Mutating a nanobody against a DUF493 domain-containing protein

The target is a DUF493 domain-containing protein from Flavobacteriaceae.

Target sequence: MLLFCLEMDKKTEEFYIRLKEELSTTSVWPSEYLYKFIVPTSPKKIEEVENAFDNIGAVIQTKQSKNAKYTSVSINVMMESPEHVIEKYIEVSSIEGIISL

Starting nanobody: QVQLVESGGGLVQAGGSLRLSCAASGFTLSDGMTAWFRRAPGKEREFVAAIARLGGTTYYADSVKGRFTISRDHAKNTVSLQMNSLRPEDTAVYYCAAIPAFLDFTPLDEFYDYWGQGTRVTVSA

A model of the two together, with the target as the first chain:
């Protein structure tokens, strides 16, 4: 399987390969996984993150920074595999200003 | 339940060095992001340094870059902050904080889940 092969630069591809190896060796799958994202505070961006986790039983919590300029989106969800985890990171990576923690 | 305990604070003269340590129980520090924050008297808590889970990447506030080094000891389940060339403006309570984050860091203290009680560092002129 060519993970991320045709639409990503080499640094990004190498990063996800390393992440896949770490997830595979440190966890048993399926497993509950916690995502933490930070976006500039925007109802649209928050909705875009949440929509990536629709209909898979995710529990989502949000928290704004003190000055309300940033919003943390925490997502607890059962993931079937390291590949599934990475697919979601890729799906939200196009949201402008997102930081994946 | 997670506990973080800082140690190594004290009084030191300007130009001196000090090493802080953060020990964890109920949480494996290599499974997440660990950061040091500090609060000077009358000021808000500010980011100092962080070490990421993936690849052990380190991050530093501009004010400490080149003087402070964060490191992790997997066997002891500790994170340390080596502070060299200390200045009076480094005087603060230093806090260890952690989050089960996998990829990157945040300098925003309100987004960290676990906190220690702090250790006091005083740098005399």
């Amino acid at each position: 399987m060519l993970l991320f092969c045709l639409e990503m630069d080499k640094k990004t591809e190498e990063f996800y390969i390393r992440l896949k190896e770490e997830l595979s060796t440190t966890s048993v799958w399926p497993s509950e996984y916690l995502y933490k994202f930070i976006v500039p505070t925007s109802p649209k961006k928050i909705e875009e993150v949440e929509n990536a986790f629709d209909n898979i039983g995710a529990v989502i919590q949000t928290k704004q920074s003190k000055n309300a300029k940033y919003t943390s989106v925490s997502i607890n969800v059962m993931m079937e595999s390291p590949e599934h985890v990475i697919e979601k990171y890729i799906e939200v990576s196009s949201i402008e200003g997102i930081i994946s923690l | 339940q997670v506990q973080l305990v800082e140690s190594g604070g004290g009084l030191v003269q300007a130009g001196g060095s000090l090493r802080l340590s953060c020990a964890a129980s109920g949480f494996t520090l290599s499974d997440g992001m660990t950061a040091w924050f500090r609060r000077a008297p009358g000021k808000e808590r500010e980011f100092v340094a962080a070490i990421a889970r993936l690849g052990g990447t380190t991050y530093y506030a501009d004010s400490v870059k080149g003087r402070f080094t964060i490191s992790r000891d997997h066997a002891k389940n500790t994170v340390s902050l080596q502070m060299n060339s200390l200045r009076p403006e480094d005087t603060a309570v230093y806090y260890c904080a952690a989050i089960p984050a996998f990829l990157d860091f945040t300098p925003l203290d309100e987004f960290y889940d676990y906190w220690g009680q702090g250790t006091r560092v005083t740098v005399s002129a």

All structures and binding changes here come from a computer's prediction of each complex, and none is measured.

The first mutant is L54Q in CDR2, where the leucine rests against target F15, R18, L19 and E22. The mutation likely makes the nanobody a looser binder than the start, which remains the working design. The glutamine cannot be placed reliably, but this partly hydrophobic helix face may prefer a nonpolar partner.

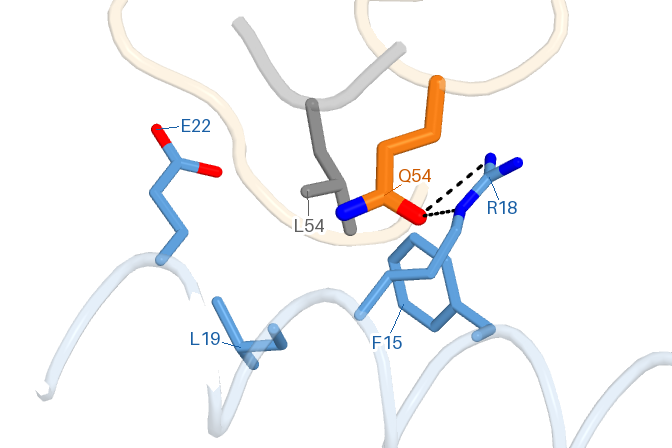
L54Q beside target F15, R18, L19 and E22, with the old side chain gray, the new one orange and target residues blue. In every panel, a dashed line is a polar contact in that particular model; the description keeps to bonds found in a majority of the models.

F111D replaces a CDR3 ring that lies across target I38, K63, Q64, S65 and S72. Predicted binding is severely impaired. No dependable structure emerges, though a short, charged aspartate presumably cannot cover the same surface.

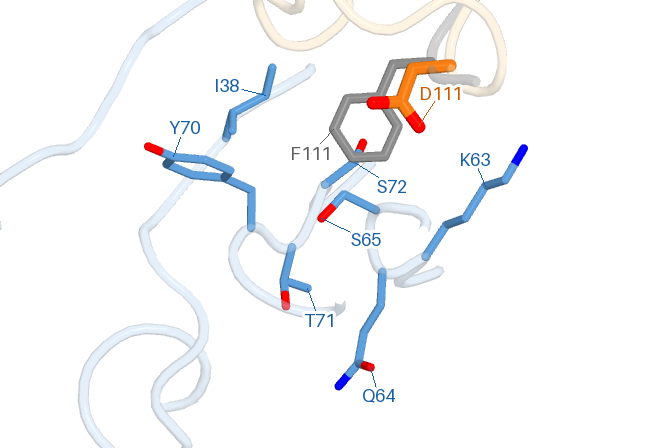
F111D laid onto the earlier design's pose, near target I38, K63, Q64, S65 and S72.

L103M changes a CDR3 leucine nestled among target F15, L19, Y89, S100 and L101. If it is introduced, binding is expected to stay about the same. Methionine reaches the same residues, probably because it is similarly sized and hydrophobic. The working design keeps leucine.

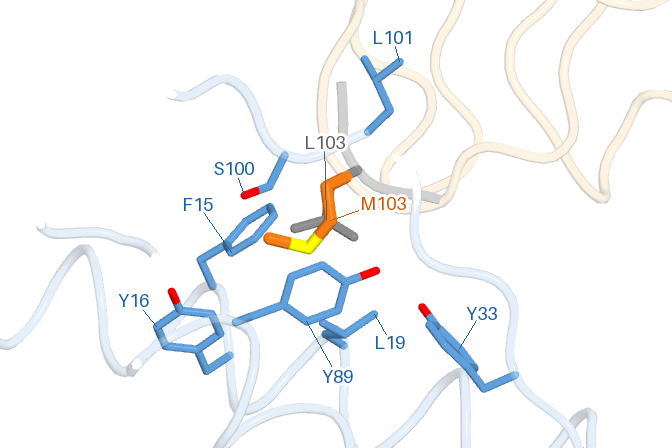
L103M among target F15, L19, Y89, S100 and L101.

L103Y, L108N and E110N come together in CDR3. Binder L103 occupies the site just described, L108 touches target Y70, and E110 lies against target S65 and hydrogen-bonds with target K63 and K66 through backbone atoms. The trio likely makes a far looser binder. Its geometry is uncertain, and no single mutation can be blamed.

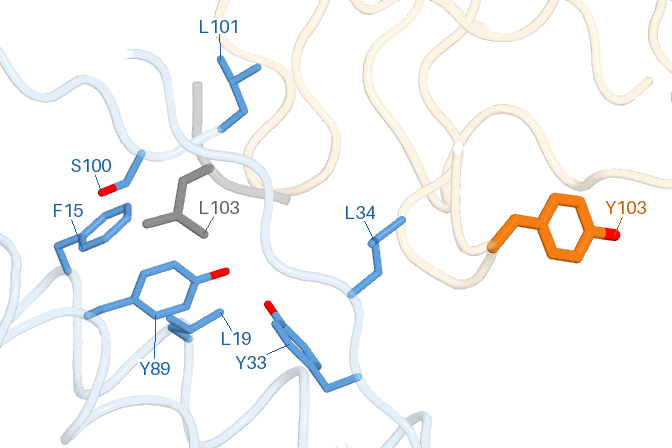
L103Y laid onto the earlier design's pose, near target F15, L19, Y89 and L101.

Another CDR3 mutant combines P100A, F102Y and T106S. The proline touches target L34 and K36, the phenylalanine target L19, E22, L23 and Y33, and the threonine target I38 and L101. Computed binding is greatly impaired. There is no trustworthy arrangement to inspect, and the three effects cannot be separated.

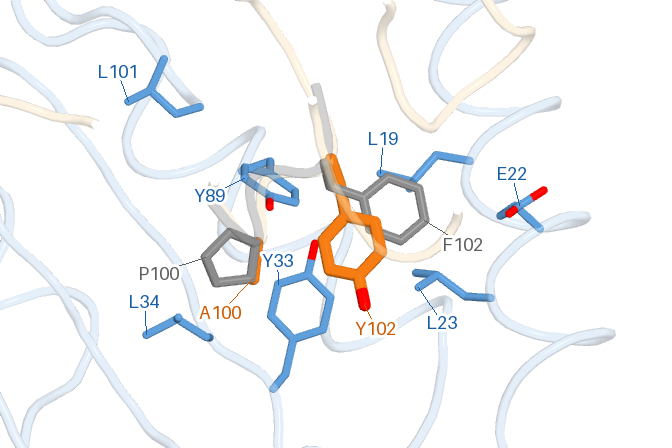
F102Y and P100A near target L19, E22, L23, Y33 and L34.

F102N alone removes the ring lying against target L19, E22, L23 and Y33. With it, binding is predicted to improve, and this mutant becomes the working design. Asparagine still touches target L19 and hydrogen-bonds to target Y33, while binder L103 trades target L101 for Y16. A well-placed polar group may be worth more here than broad hydrophobic coverage.

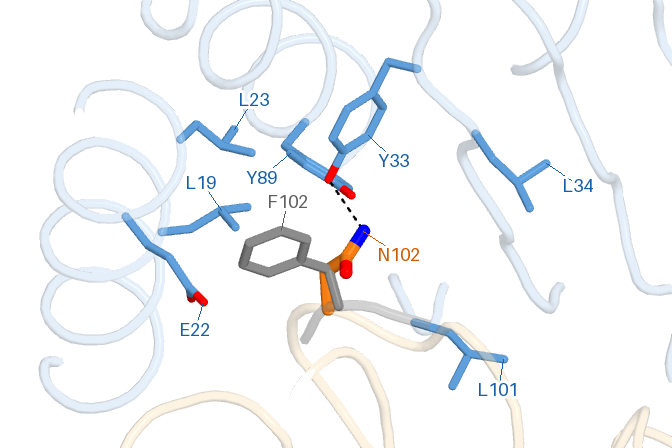
F102N near target L19, E22, L23 and Y33.

L54W enlarges the CDR2 leucine, which now touches target R18 and L19. This likely gives a looser binder than the working design. Tryptophan also reaches target F15 and E22, but binder L103 loses target L19. The bulk may disturb neighboring packing, so extra contacts need not help.

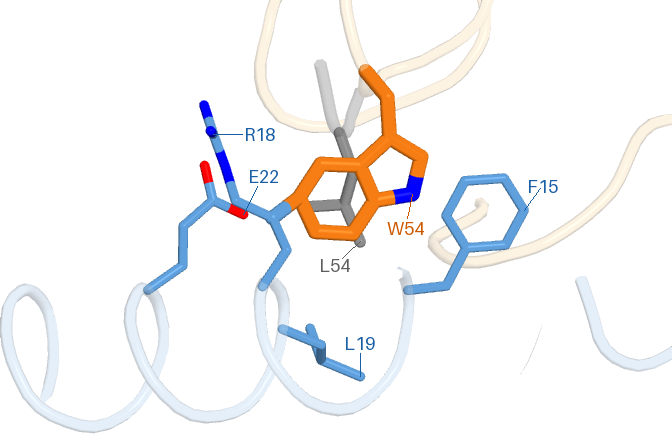
L54W against target F15, R18, L19 and E22.

L103P alters the leucine now surrounded by target F15, Y16, L19, Y89 and S100. Modelled binding is sharply impaired. The complex has no reliable structure, but proline lacks the reach of leucine or methionine and may also distort the loop.

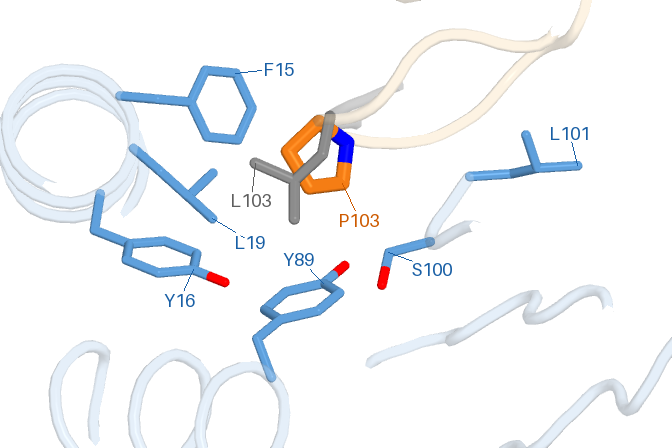
L103P among target F15, Y16, L19, Y89 and S100.

T106L replaces the threonine next to target I38 and L101. If it is introduced, binding is expected to weaken greatly. Leucine retains only target L101, binder P100 loses target K36, and binder E110 loses its backbone hydrogen bond to target K63. The larger side chain may push CDR3 out of position.

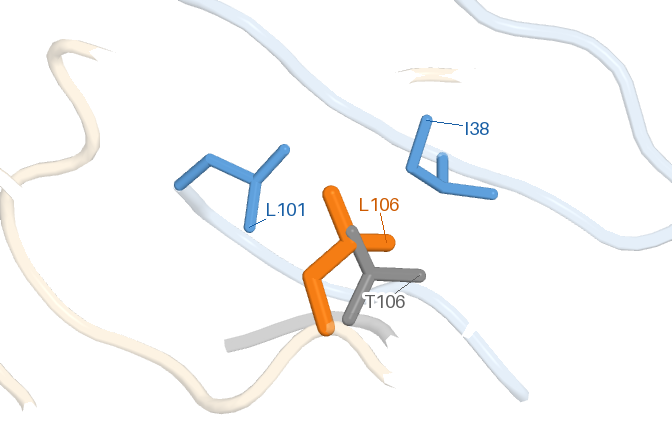
T106L beside target I38 and L101.

I99E puts a charge on the binder's CDR3 where isoleucine leans on target K36. The result is likely a looser binder. Glutamate forms a salt bridge with that lysine, but among other shifts, binder P100 loses contact with it and binder R45 approaches the like-charged target K66. These costs may outweigh the new ion pair.

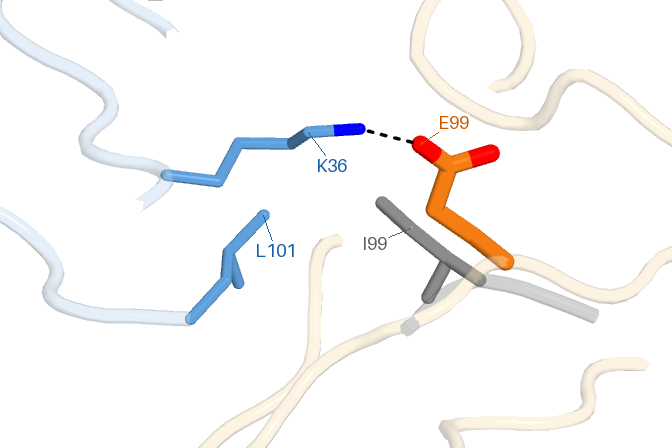
Binder mutation I99E near target K36 and L101.

G55L adds a side chain in CDR2, where glycine only grazes target R18. Predicted binding is improved, and the mutation joins F102N in the working design. Leucine covers target F15, R18 and E22, and binder N102 gains packing against target Y33 and a hydrogen bond to the backbone of target L34. The closer fit apparently outweighs the lost salt bridges from binder R53 to target E22 and from binder D113 to target K36.

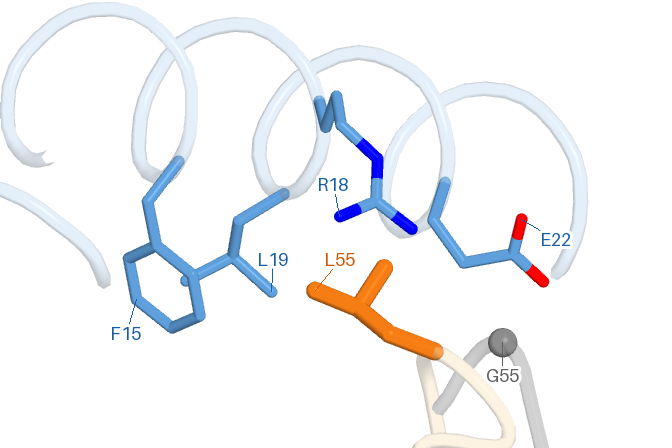
G55L near target F15, R18, L19 and E22, with the old binder laid onto the new pose.

N102F restores the ring where asparagine hydrogen-bonds to target Y33 and L34. With this reversal, binding is expected to weaken. Phenylalanine touches target L19 and Y33 but cannot make those bonds. Salt bridges return elsewhere while some packing is lost, and the comparison again suggests that asparagine's hydrogen bonding matters.

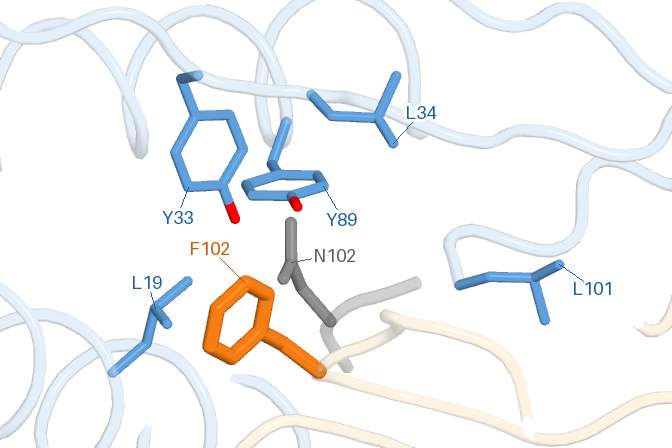
N102F near target L19, Y33 and L34.

L55A trims the leucine covering target F15, R18 and E22. This likely loosens binding relative to the working design. Alanine reaches only target R18, although binder R53 regains its salt bridge. Like glycine, alanine seems too small to cover this helix face.

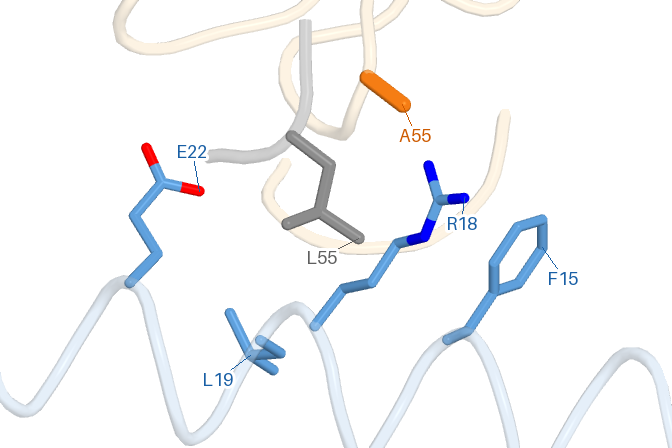
L55A against target F15, R18, L19 and E22.

D104S changes a CDR3 aspartate that touches the target's I99. Computed binding is improved, and the working design takes on the serine. It only brushes target S100 and L101, and binder P100 loses target L34, so the contacts do not explain the gain. Removing a charge beside hydrophobic residues is one possible reason.

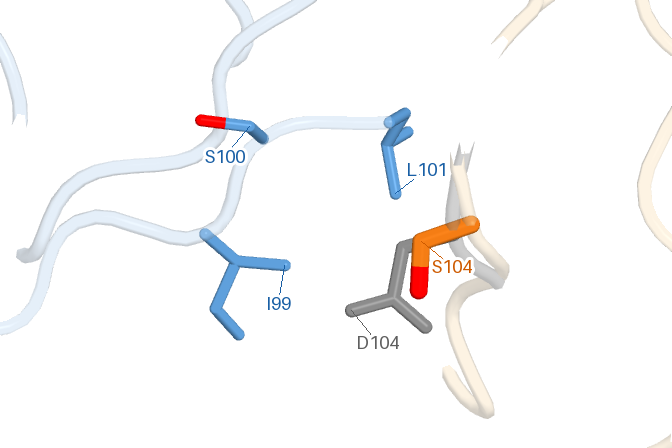
D104S beside target I99, S100 and L101.

F105Y adds a hydroxyl to a CDR3 ring in marginal contact with target I99 and L101. If it is introduced, binding is predicted to stay about the same. Tyrosine remains just as peripheral, which may be why it matters little. The working design is unchanged.

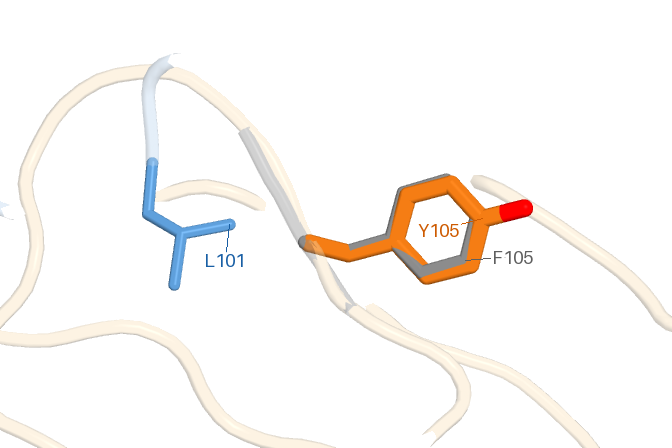
F105Y beside target L101.

G32Y and M33A, at CDR1 positions with no lasting target contact, are combined with F105Y at the interface's edge. Together they likely make a tighter binder, and all three are kept. The CDR1 residues still make no steady contact, and binder Y105 only skims target L101. Binder P100 gains target K36, while binder L54 loses target L19. Since F105Y alone is neutral, the CDR1 changes may help indirectly, but neither can be singled out.

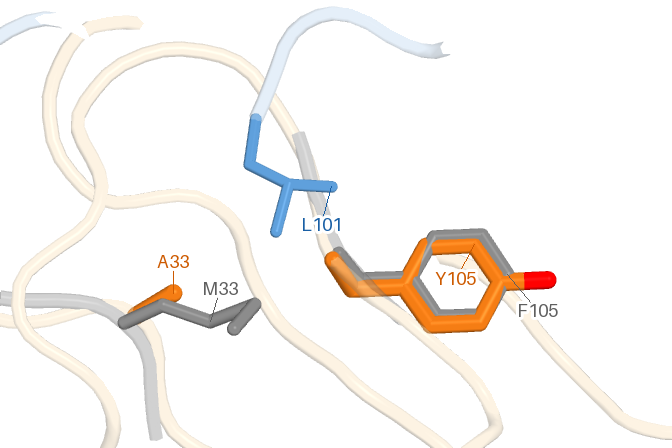
F105Y and M33A with target L101.

This mutant is the best of the series, carrying G32Y, M33A, G55L, F102N, D104S and F105Y. It is predicted to bind far better than the start, with a confidently modelled interface.

Final nanobody: QVQLVESGGGLVQAGGSLRLSCAASGFTLSDYATAWFRRAPGKEREFVAAIARLLGTTYYADSVKGRFTISRDHAKNTVSLQMNSLRPEDTAVYYCAAIPANLSYTPLDEFYDYWGQGTRVTVSA

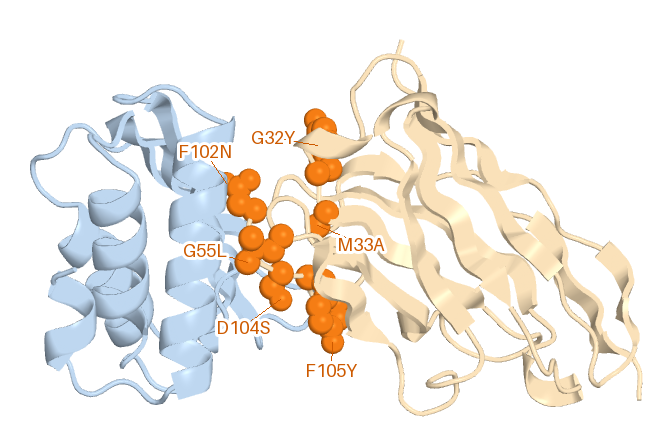
The final complex, with the target pale blue, the binder pale orange and side chains that differ from the start as orange spheres.

The predictions favor an interface carried mainly by CDR3, with help from CDR2. Around target F15 and L19, they prefer medium-sized hydrophobic side chains: leucine at binder positions 54 and 55, and leucine or methionine at 103. Binder position 102 does best with asparagine, which can hydrogen-bond at target Y33 and L34. Along the target's strands, the favored binder keeps nonpolar I99, compact T106 and the broad ring of F111. Binder P100, L108 and E110 also make contacts, though none is tested alone. At binder position 104, serine is preferred to aspartate.

The predictions argue against glutamine or tryptophan at binder position 54, very small residues at 55, phenylalanine at 102, proline at 103, leucine at 106, and acidic side chains at 99 or 111. Across these mutants, well-fitted packing and hydrogen bonds appear to count for more than added bulk or extra salt bridges.